# Fitting a nanobody to a tail fiber assembly protein

A surface that mixes exposed strand backbone, aromatic rings and charged side chains poses a chemical problem: a binder must cover the nonpolar parts while giving polar groups partners to replace the water they lose. Here that surface belongs to a tail fiber assembly protein from Enterobacteriaceae, possibly just one domain of it.

Target: GCTFVAPPEDKPTFVTLWNGTEWIYLKDLRGQLAWNTGTREAITILEVGPVPDGYTLKMPGQFDEWNGSAWVKNEEAERAYLIAQADRQKTKLLSAASEQISLLSYAVSSGQA

Starting nanobody: EVQLVESGGGLVQPGGSLRLSCAASGRTDDLLGLAWFRQAPGQEREFVAGINGVHDTTLYADSVRGRFTNSRDNSKNTLYLQMNSLRAEDTAVYYCAANDKIVVNGFYEPENWDYWGQGTLVTVSS

Predicted starting complex, target first:
């Protein structure tokens, strides 16, 4: 047979569920972001229940890697990123300078000044 | 997965004090309950003190009320049990327990808790 037990009092930010034997409270996480601990991709939590396996509610910073309990910045990755960014800016500046030199060279050889 | 590690157990004389710690690690984001249980030789595990995160209340077994204080340091994910005025009947293995749900009419029952530490022995002897 089945025993009916009245639901407990509603509480903001929580939901009540019948687990087959007793009423329980869970955090209502729906609408919150969770981040994949391996890929750092975000999802929006859509269903009542625990945080999905492989996800955390802790937002990663740029260059963070998950150590099992927390995000920890990868300093080598940050350094590599900054070097690559500087290299792209250098390339952009050199390309712009080269274009101006070509324009000036054309003007000189065609007799236009 | 949540891992719980207790520390601080030992031998103490009646009337003495001890402070137990429980460090939580892993998936701690959605925990709602943190509690201490204890088991004396030949006895069932029994509730000692716990924090109910739904009602934001700290609950105590009658046998320890006024002598034990349960507290939490959220920055370290650590639960503490300050035990004062210890008695011989407080001798037990003390277990930390955690849960990501609150069973409304079963908060005190060990079978309703999913995560457990290994235990730390407290011996109170004259």
């Amino acid at each position: 047979g089945c025993t009916f037990v009245a639901p407990p009092e509603d509480k903001p930010t929580f939901v009540t569920l019948w687990n087959g034997t007793e009423w329980i409270y869970l955090k209502d996480l729906r609408g919150q972001l969770a981040w994949n601990t391996g890929t750092r991709e975000a999802i929006t939590i859509l269903e009542v229940g625990p945080v999905p396996d492989g996800y955390t509610l802790k937002m990663p910073g740029q260059f963070d890697e998950w150590n099992g309990s927390a995000w920890v910045k990868n300093e080598e990755a940050e350094r590599a990123y900054l070097i690559a960014q500087a290299d792209r800016q250098k390339t952009k500046l050199l390309s712009a300078a080269s274009e101006q030199i070509s324009l000036l060279s054309y003007a000189v050889s065609s007799g236009q000044a | 997965e949540v891992q719980l590690v207790e520390s601080g157990g030992g031998l103490v004389q009646p009337g003495g004090s001890l402070r137990l710690s429980c460090a939580a690690s892993g998936r701690t984001d959605d925990l709602l309950g943190l509690a201490w249980f204890r088991q004396a030789p030949g006895q069932e595990r029994e509730f000692v003190a716990g924090i109910n995160g739904v009602h934001d209340t700290t609950l105590y077994a009658d046998s320890v009320r006024g002598r034990f204080t349960n507290s939490r340091d959220n920055s370290k994910n650590t639960l503490y049990l300050q035990m004062n005025s210890l008695r011989a009947e407080d001798t037990a293995v003390y277990y930390c327990a955690a849960n990501d749900k609150i069973v409304v009419n079963g908060f005190y029952e060990p079978e309703n808790w999913d995560y457990w530490g290994q235990g730390t022995l407290v011996t109170v002897s004259s």

All structures and outcomes here are computed, not measured, and real binding may differ. Numbering is sequential along each chain rather than an antibody scheme. Edits are always to the nanobody, in its binding loops CDR1, CDR2 and CDR3. Each trial is made from and compared with the reference, the best design so far, initially the starting nanobody.

## Trial 1: Gly26Val, Asp29Asn, Val104Ile

In CDR1, Gly26's backbone hydrogen-bonds to target Ser69. Asp29 hydrogen-bonds to target Lys27, Thr56 and Leu57 and forms a salt bridge with Lys58. In CDR3, Val104 rests against target Pro8, Trp23 and Tyr25. What does added bulk with one less charge do?

Prediction: The variant ranks far lower, with no reliable binding pose. Losing the salt bridge or crowding the backbone at either other position could be responsible.

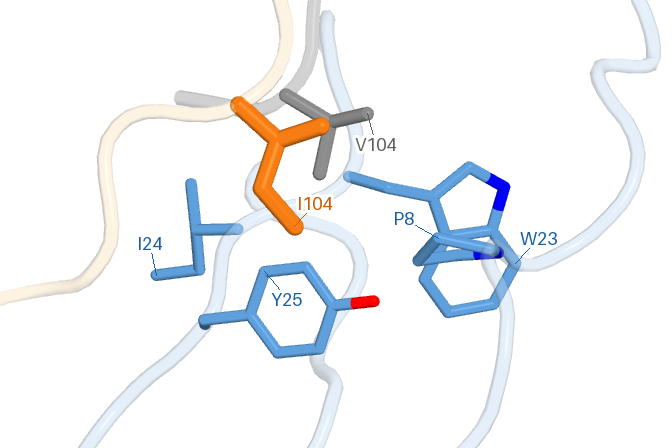
Val104Ile on the reference pose near target Pro8, Trp23 and Tyr25, with the old side chain gray, the new one orange and target residues blue. The close-ups each come from a single predicted structure, whose polar contacts are dashed; the text follows the consensus of the predictions, so the two can differ.

## Trial 2: Leu32Asp, Asn105Tyr

Leu32 in CDR1 lies against target Phe14, Leu26 and Lys27, while Asn105 in CDR3 grazes target Glu22. How do an acid and a ring fare here?

Prediction: Predicted affinity falls sharply, and the placement becomes uncertain. Despite the nearby lysine, aspartate probably suits this largely nonpolar patch poorly.

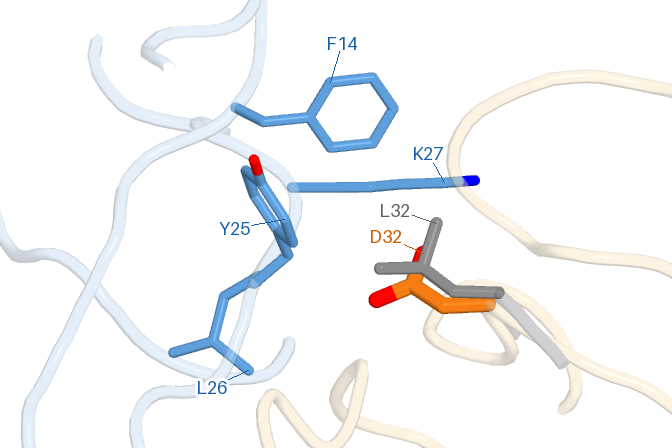
Leu32Asp on the reference pose, beside target Phe14, Leu26 and Lys27.

## Trial 3: Asp29Met, Val54Lys

Asp29 pairs with target Lys58, and Val54 in CDR2 contacts target Lys11, Phe14 and Tyr25. What follows from removing one charge and adding another?

Prediction: This is expected to be a much weaker binder, without a dependable pose. Methionine cannot replace the carboxylate's bonds, and the new lysine may repel target Lys11.

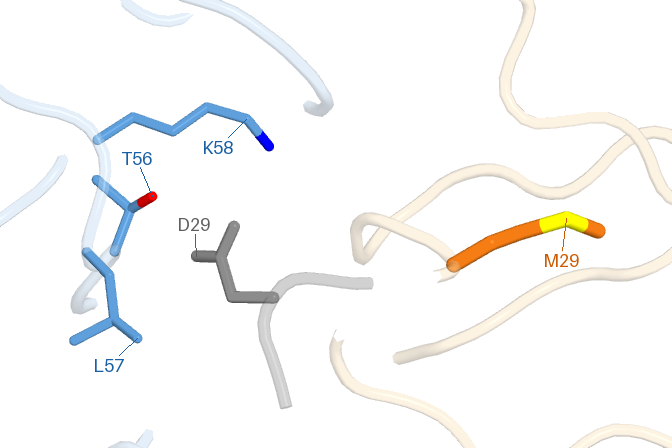
Asp29Met on the reference pose, with target Thr56, Leu57 and Lys58.

## Trial 4: Gly26Leu, Asp29Glu, Leu31Val

Within CDR1, Gly26 bonds to target Ser69, Asp29 to the Thr56–Lys58 stretch, and Leu31 brushes target Lys27. How does the loop respond to new sizes with the same charge?

Prediction: It ranks far lower and finds no convincing fit. Glutamate may overreach aspartate's partners, or the loop may need glycine's flexibility.

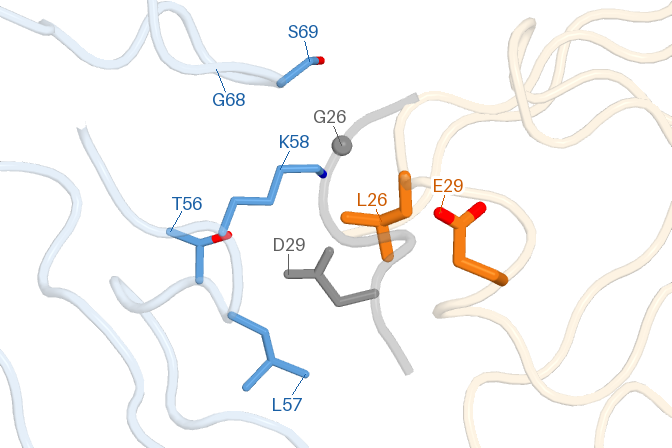
Asp29Glu and Gly26Leu on the reference pose, near target Thr56, Lys58 and Ser69.

## Trial 5: Asp30Asn, Leu31Asp, Ile102Asn

Asp30 hydrogen-bonds to the backbone of target Val51, and Leu31 skims target Lys27. Ile102 in CDR3 pairs backbone to backbone with target Tyr25. What happens as two nonpolar side chains turn polar and an acid turns neutral?

Prediction: Predicted affinity drops steeply, leaving the pose unresolved. Asparagine favors strand geometry less than isoleucine and might loosen the pairing, though the CDR1 edits could also matter.

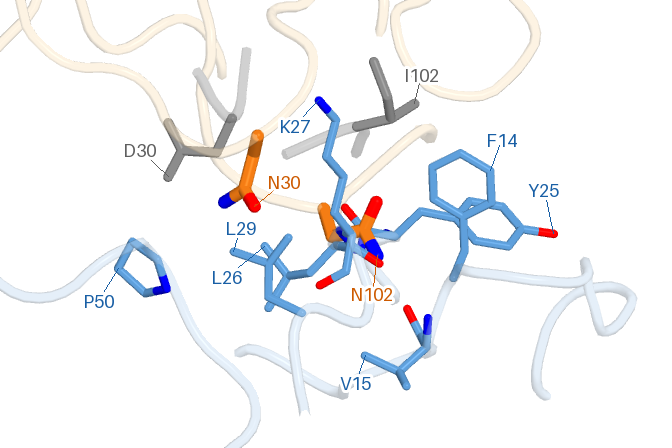
Asp30Asn and Ile102Asn on the reference pose, with target Tyr25, Lys27 and Pro50.

## Trial 6: Leu32Asn, Ile102Trp, Asn105Pro

Leu32 covers target Phe14 and Leu26, Ile102 pairs with target Tyr25, and Asn105 lies at the fringe by target Glu22. What do an amide and two rings bring?

Prediction: A much weaker binder is expected, with no clear placement. Lost nonpolar packing, tryptophan's bulk and proline's rigidity are all plausible causes.

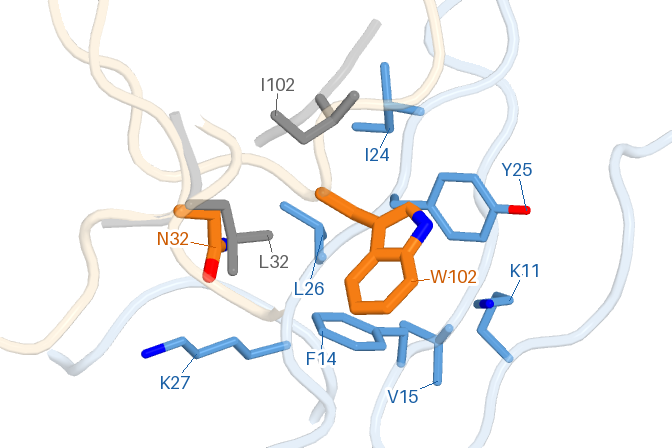
Ile102Trp and Leu32Asn on the reference pose, near target Phe14, Tyr25 and Leu26.

## Trial 7: Gly26Leu, Leu32Glu, Val104Trp

Gly26 meets target Ser69, Leu32 meets target Phe14 and Lys27, and Val104 pairs its backbone with target Trp23. What is the effect of two larger side chains and an acid?

Prediction: The design ranks far below the reference and has no trustworthy pose. Glutamate may be costly to bury, and tryptophan may not fit valine's space.

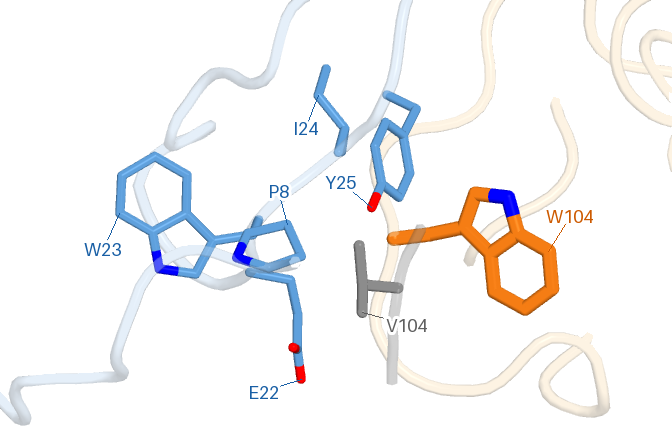
Val104Trp on the reference pose, beside target Pro8, Trp23 and Tyr25.

## Trial 8: Leu32Met, Gly53Ile, Val54Ala

Leu32 and Val54 both lean on target Phe14, which Gly53 in CDR2 only grazes. How does redistributing nonpolar bulk around this ring play out?

Prediction: Predicted affinity falls a long way, and the pose is doubtful. All the replacements are nonpolar, so shape probably matters as well as hydrophobicity.

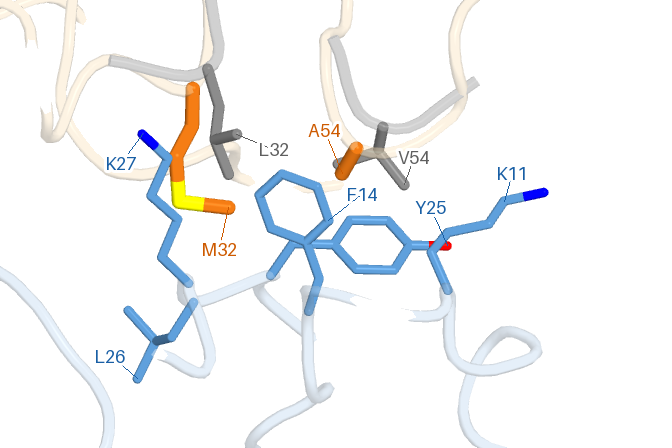
Leu32Met and Val54Ala with target Lys11, Phe14 and Leu26.

## Trial 9: Arg27Lys, Gly53Ala, Ile102Pro

Arg27 in CDR1 forms a salt bridge with target Asp53 and bonds to the Val51 backbone. Gly53 borders target Phe14, and Ile102 pairs with target Tyr25. Where do these edits leave the design?

Prediction: It ranks far lower, with no settled pose. Proline lacks a backbone NH and disrupts strands, making it the likeliest cause, though it is not tested alone.

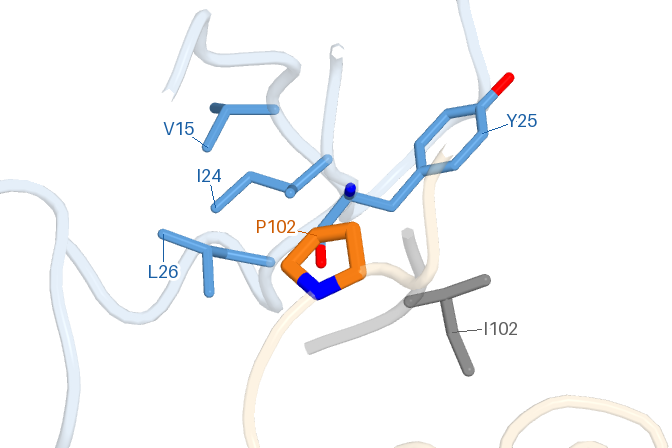
Ile102Pro on the reference pose, near target Ile24, Tyr25 and Leu26.

## Trial 10: His55Glu, Lys101Tyr

His55 in CDR2 rests against target Lys11 and Tyr25, and Lys101 in CDR3 against target Ile24. What do an acid and an aromatic ring do here?

Prediction: Predicted affinity rises, and both edits enter the reference. Glu55 gives up histidine's packing but forms a salt bridge with target Lys11, while Tyr101 covers target Leu26 as well as Ile24. Charge pairing and broader nonpolar contact may each contribute.

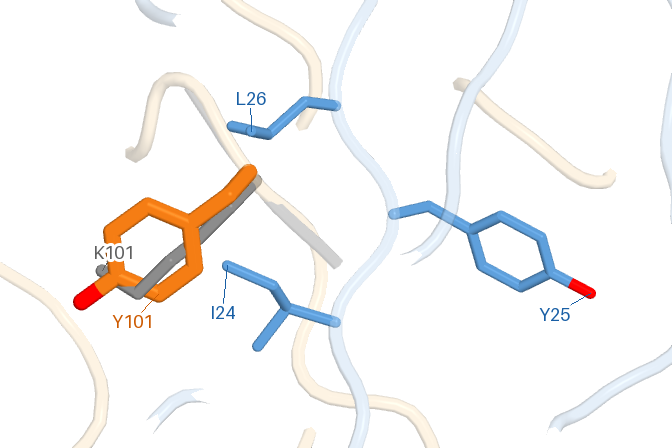
Lys101Tyr with target Ile24, Tyr25 and Leu26.

## Trial 11: Leu31Trp, Asp100Tyr

Leu31 brushes target Lys27, and Asp100 in CDR3 brushes target Leu26 and Pro50. What do large rings do at these margins?

Prediction: The rank is about level, so neither edit is kept. Trp31 still only grazes target Lys27, and Tyr100 skims target Tyr25 and Leu26. Val104 gains contact with target Ile24, but the rings themselves apparently bury little surface.

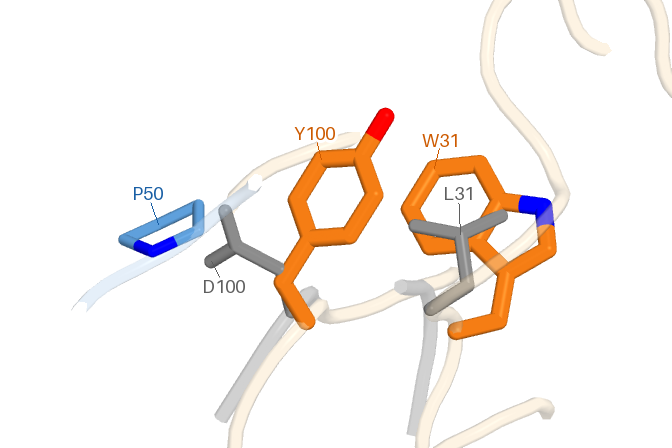
Asp100Tyr and Leu31Trp, shown with target Pro50.

## Trial 12: Tyr101Met, Ile102Gly

Tyr101 covers target Ile24 and Leu26, next to Ile102's backbone link with target Tyr25. How does a more flexible CDR3 fare?

Prediction: A far weaker binder is expected, and its position is uncertain. Glycine can still hydrogen-bond, but may hold the strand shape poorly, and the ring's packing is also lost.

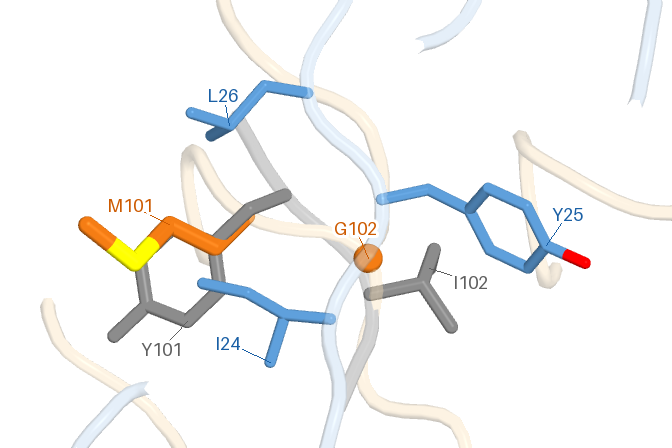
Tyr101Met and Ile102Gly beside target Ile24, Tyr25 and Leu26.

## Trial 13: Val54Met, Val104Arg

Both valines touch target Tyr25, with Val54 also against target Phe14 and Val104 against Pro8 and Trp23. What happens when they become long chains?

Prediction: The variant ranks much lower and lacks a credible pose. Compact, branched side chains may fit these surfaces better, and arginine adds a charge that is costly to bury.

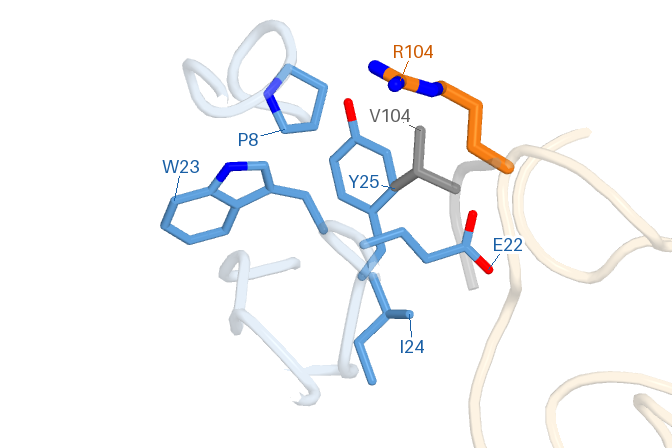
Val104Arg near target Pro8, Glu22, Trp23 and Tyr25.

## Trial 14: Asp29Asn, Asp100Asn

Asp29 hydrogen-bonds to target Lys27, Thr56 and Leu57, whereas Asp100 lies lightly against target Leu26 and Pro50. What comes of exchanging both acids for amides?

Prediction: Predicted affinity falls heavily, with no firm placement. Position 100 has already accepted an uncharged residue, so suspicion falls on position 29, where an amide would be a weaker hydrogen-bond acceptor.

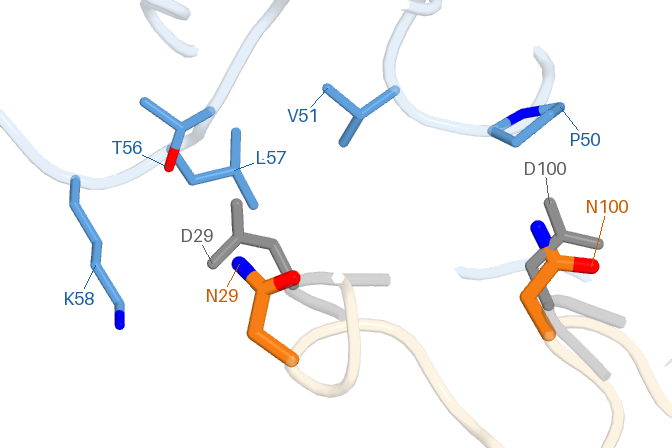
Asp29Asn and Asp100Asn with target Pro50, Thr56, Leu57 and Lys58.

## Trial 15: Val54Phe, Tyr101Val, Val104Leu

Val54 and Val104 flank target Tyr25, and Tyr101 spans target Ile24 and Leu26. What if the valines grow while the tyrosine shrinks?

Prediction: This is expected to bind much more weakly, and no reliable pose emerges. Crowding at the valine sites or reduced coverage at position 101 could explain it.

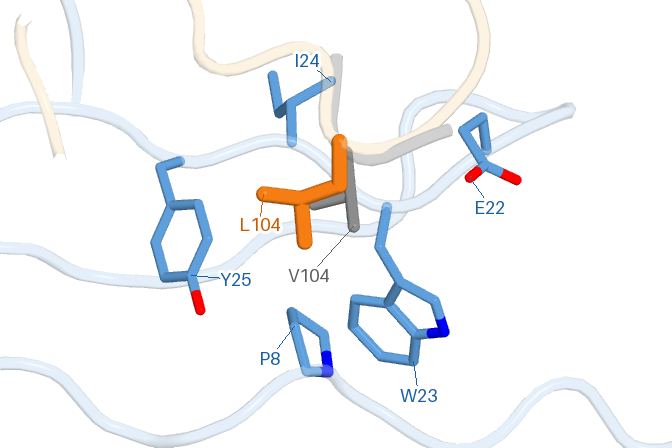
Val104Leu on the reference pose, with target Pro8, Trp23 and Tyr25.

## Trial 16: Asp100Lys, Ile102Val, Tyr108Asp

In CDR3, Asp100 grazes target Leu26 and Pro50, Ile102 pairs with target Tyr25, and Tyr108 has no lasting target contact. What follows from rearranging charges and trimming a methyl group?

Prediction: The design ranks higher and becomes the reference, with all three edits. Val102 keeps the backbone pairing, plausibly because it shares isoleucine's strand-favoring branch. Lys100 stays marginal, Asp108 makes no steady contact, and Val103 loses its contact with target Glu22. The contacts do not explain the gain.

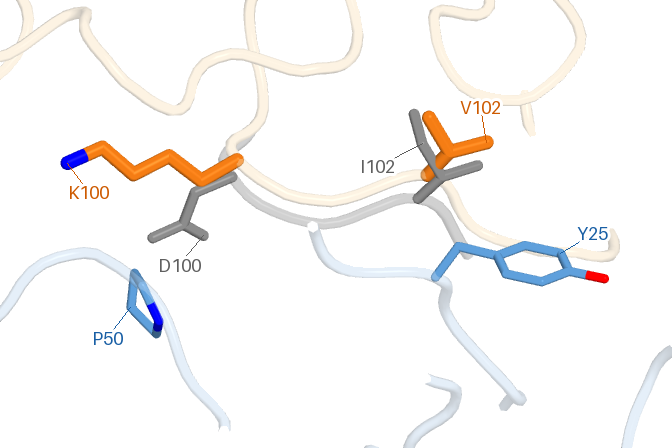
Ile102Val and Asp100Lys with target Tyr25 and Pro50.

## Trial 17: Arg27Tyr, Leu31Val

Arg27 forms a salt bridge with target Asp53, and Leu31 brushes target Lys27. How does trading that charge for a ring, while shortening the leucine, turn out?

Prediction: A stronger binder is expected, and both edits join the reference. Tyr27 hydrogen-bonds to target Thr37 and Trp66 and lies against both, along with target Gly54 and Tyr55. Val31 has no steady contact. The ring and hydroxyl probably outweigh an exposed salt bridge, although the edits are not separated.

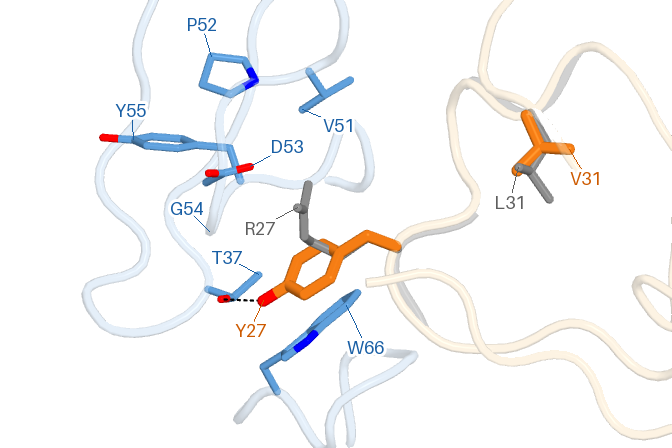
Arg27Tyr and Leu31Val with target Thr37, Asp53, Tyr55 and Trp66.

## Trial 18: Asp29Met, Tyr101Ser

Asp29 bonds to target Thr56, Leu57 and Lys58, while Tyr101 covers target Ile24 and Leu26. What do a nonpolar chain and a small alcohol do in their places?

Prediction: Predicted affinity plunges and the pose is uncertain, so the reference stands. Methionine presumably forfeits the polar network, and serine is likely too short to cover the nonpolar patch.

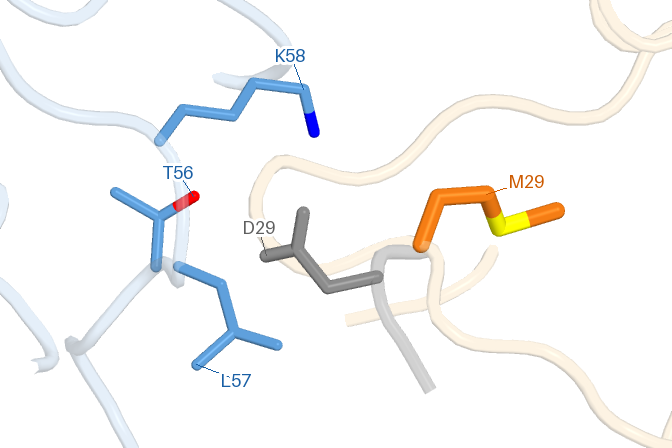
Asp29Met on the reference pose, beside target Thr56, Leu57 and Lys58.

## The final design

The best design comes from trial 17 and carries Arg27Tyr, Leu31Val, His55Glu, Asp100Lys, Lys101Tyr, Ile102Val and Tyr108Asp. It ranks far higher than the start, with moderate confidence in its predicted interface.

Final nanobody: EVQLVESGGGLVQPGGSLRLSCAASGYTDDVLGLAWFRQAPGQEREFVAGINGVEDTTLYADSVRGRFTNSRDNSKNTLYLQMNSLRAEDTAVYYCAANKYVVVNGFDEPENWDYWGQGTLVTVSS

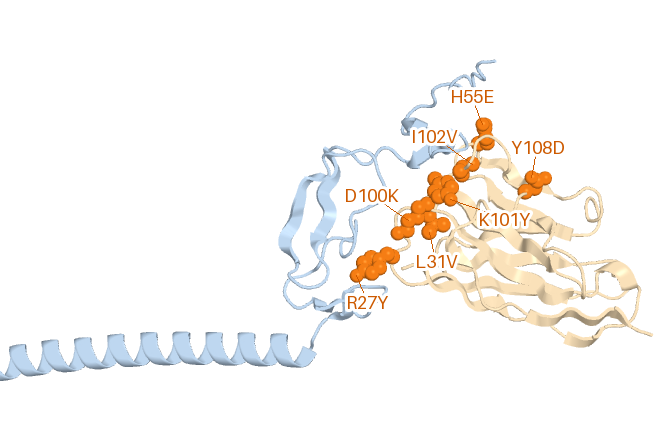
The final complex, with the target pale blue, the nanobody pale orange and side chains that differ from the start as orange spheres.

## What this target wants

The predictions favor a CDR3 that pairs with the target strand at Trp23 and Tyr25, using valine or isoleucine at binder position 102 and valine at 104. Alongside, binder Tyr101 covers target Ile24 and Leu26, Val103 contacts target Ile24, and Asn105 bonds to target Glu22.

In the other loops, they favor binder Leu32 and Val54 against target Phe14, an acid at 55 facing target Lys11, and tyrosine at 27 beside target Thr37 and Trp66. Binder Asp29 supplies a short carboxylate to the target's Thr56–Lys58 stretch, while Gly26 and Asp30 bond to target Ser69 and Val51. Binder positions 31 and 100 appear more permissive.

Because edits always come in groups, individual preferences remain inferences. The predictions argue against replacing Asp29 or Leu32, resizing Val54 or Val104, shrinking Tyr101, or putting glycine, proline, asparagine or tryptophan at 102.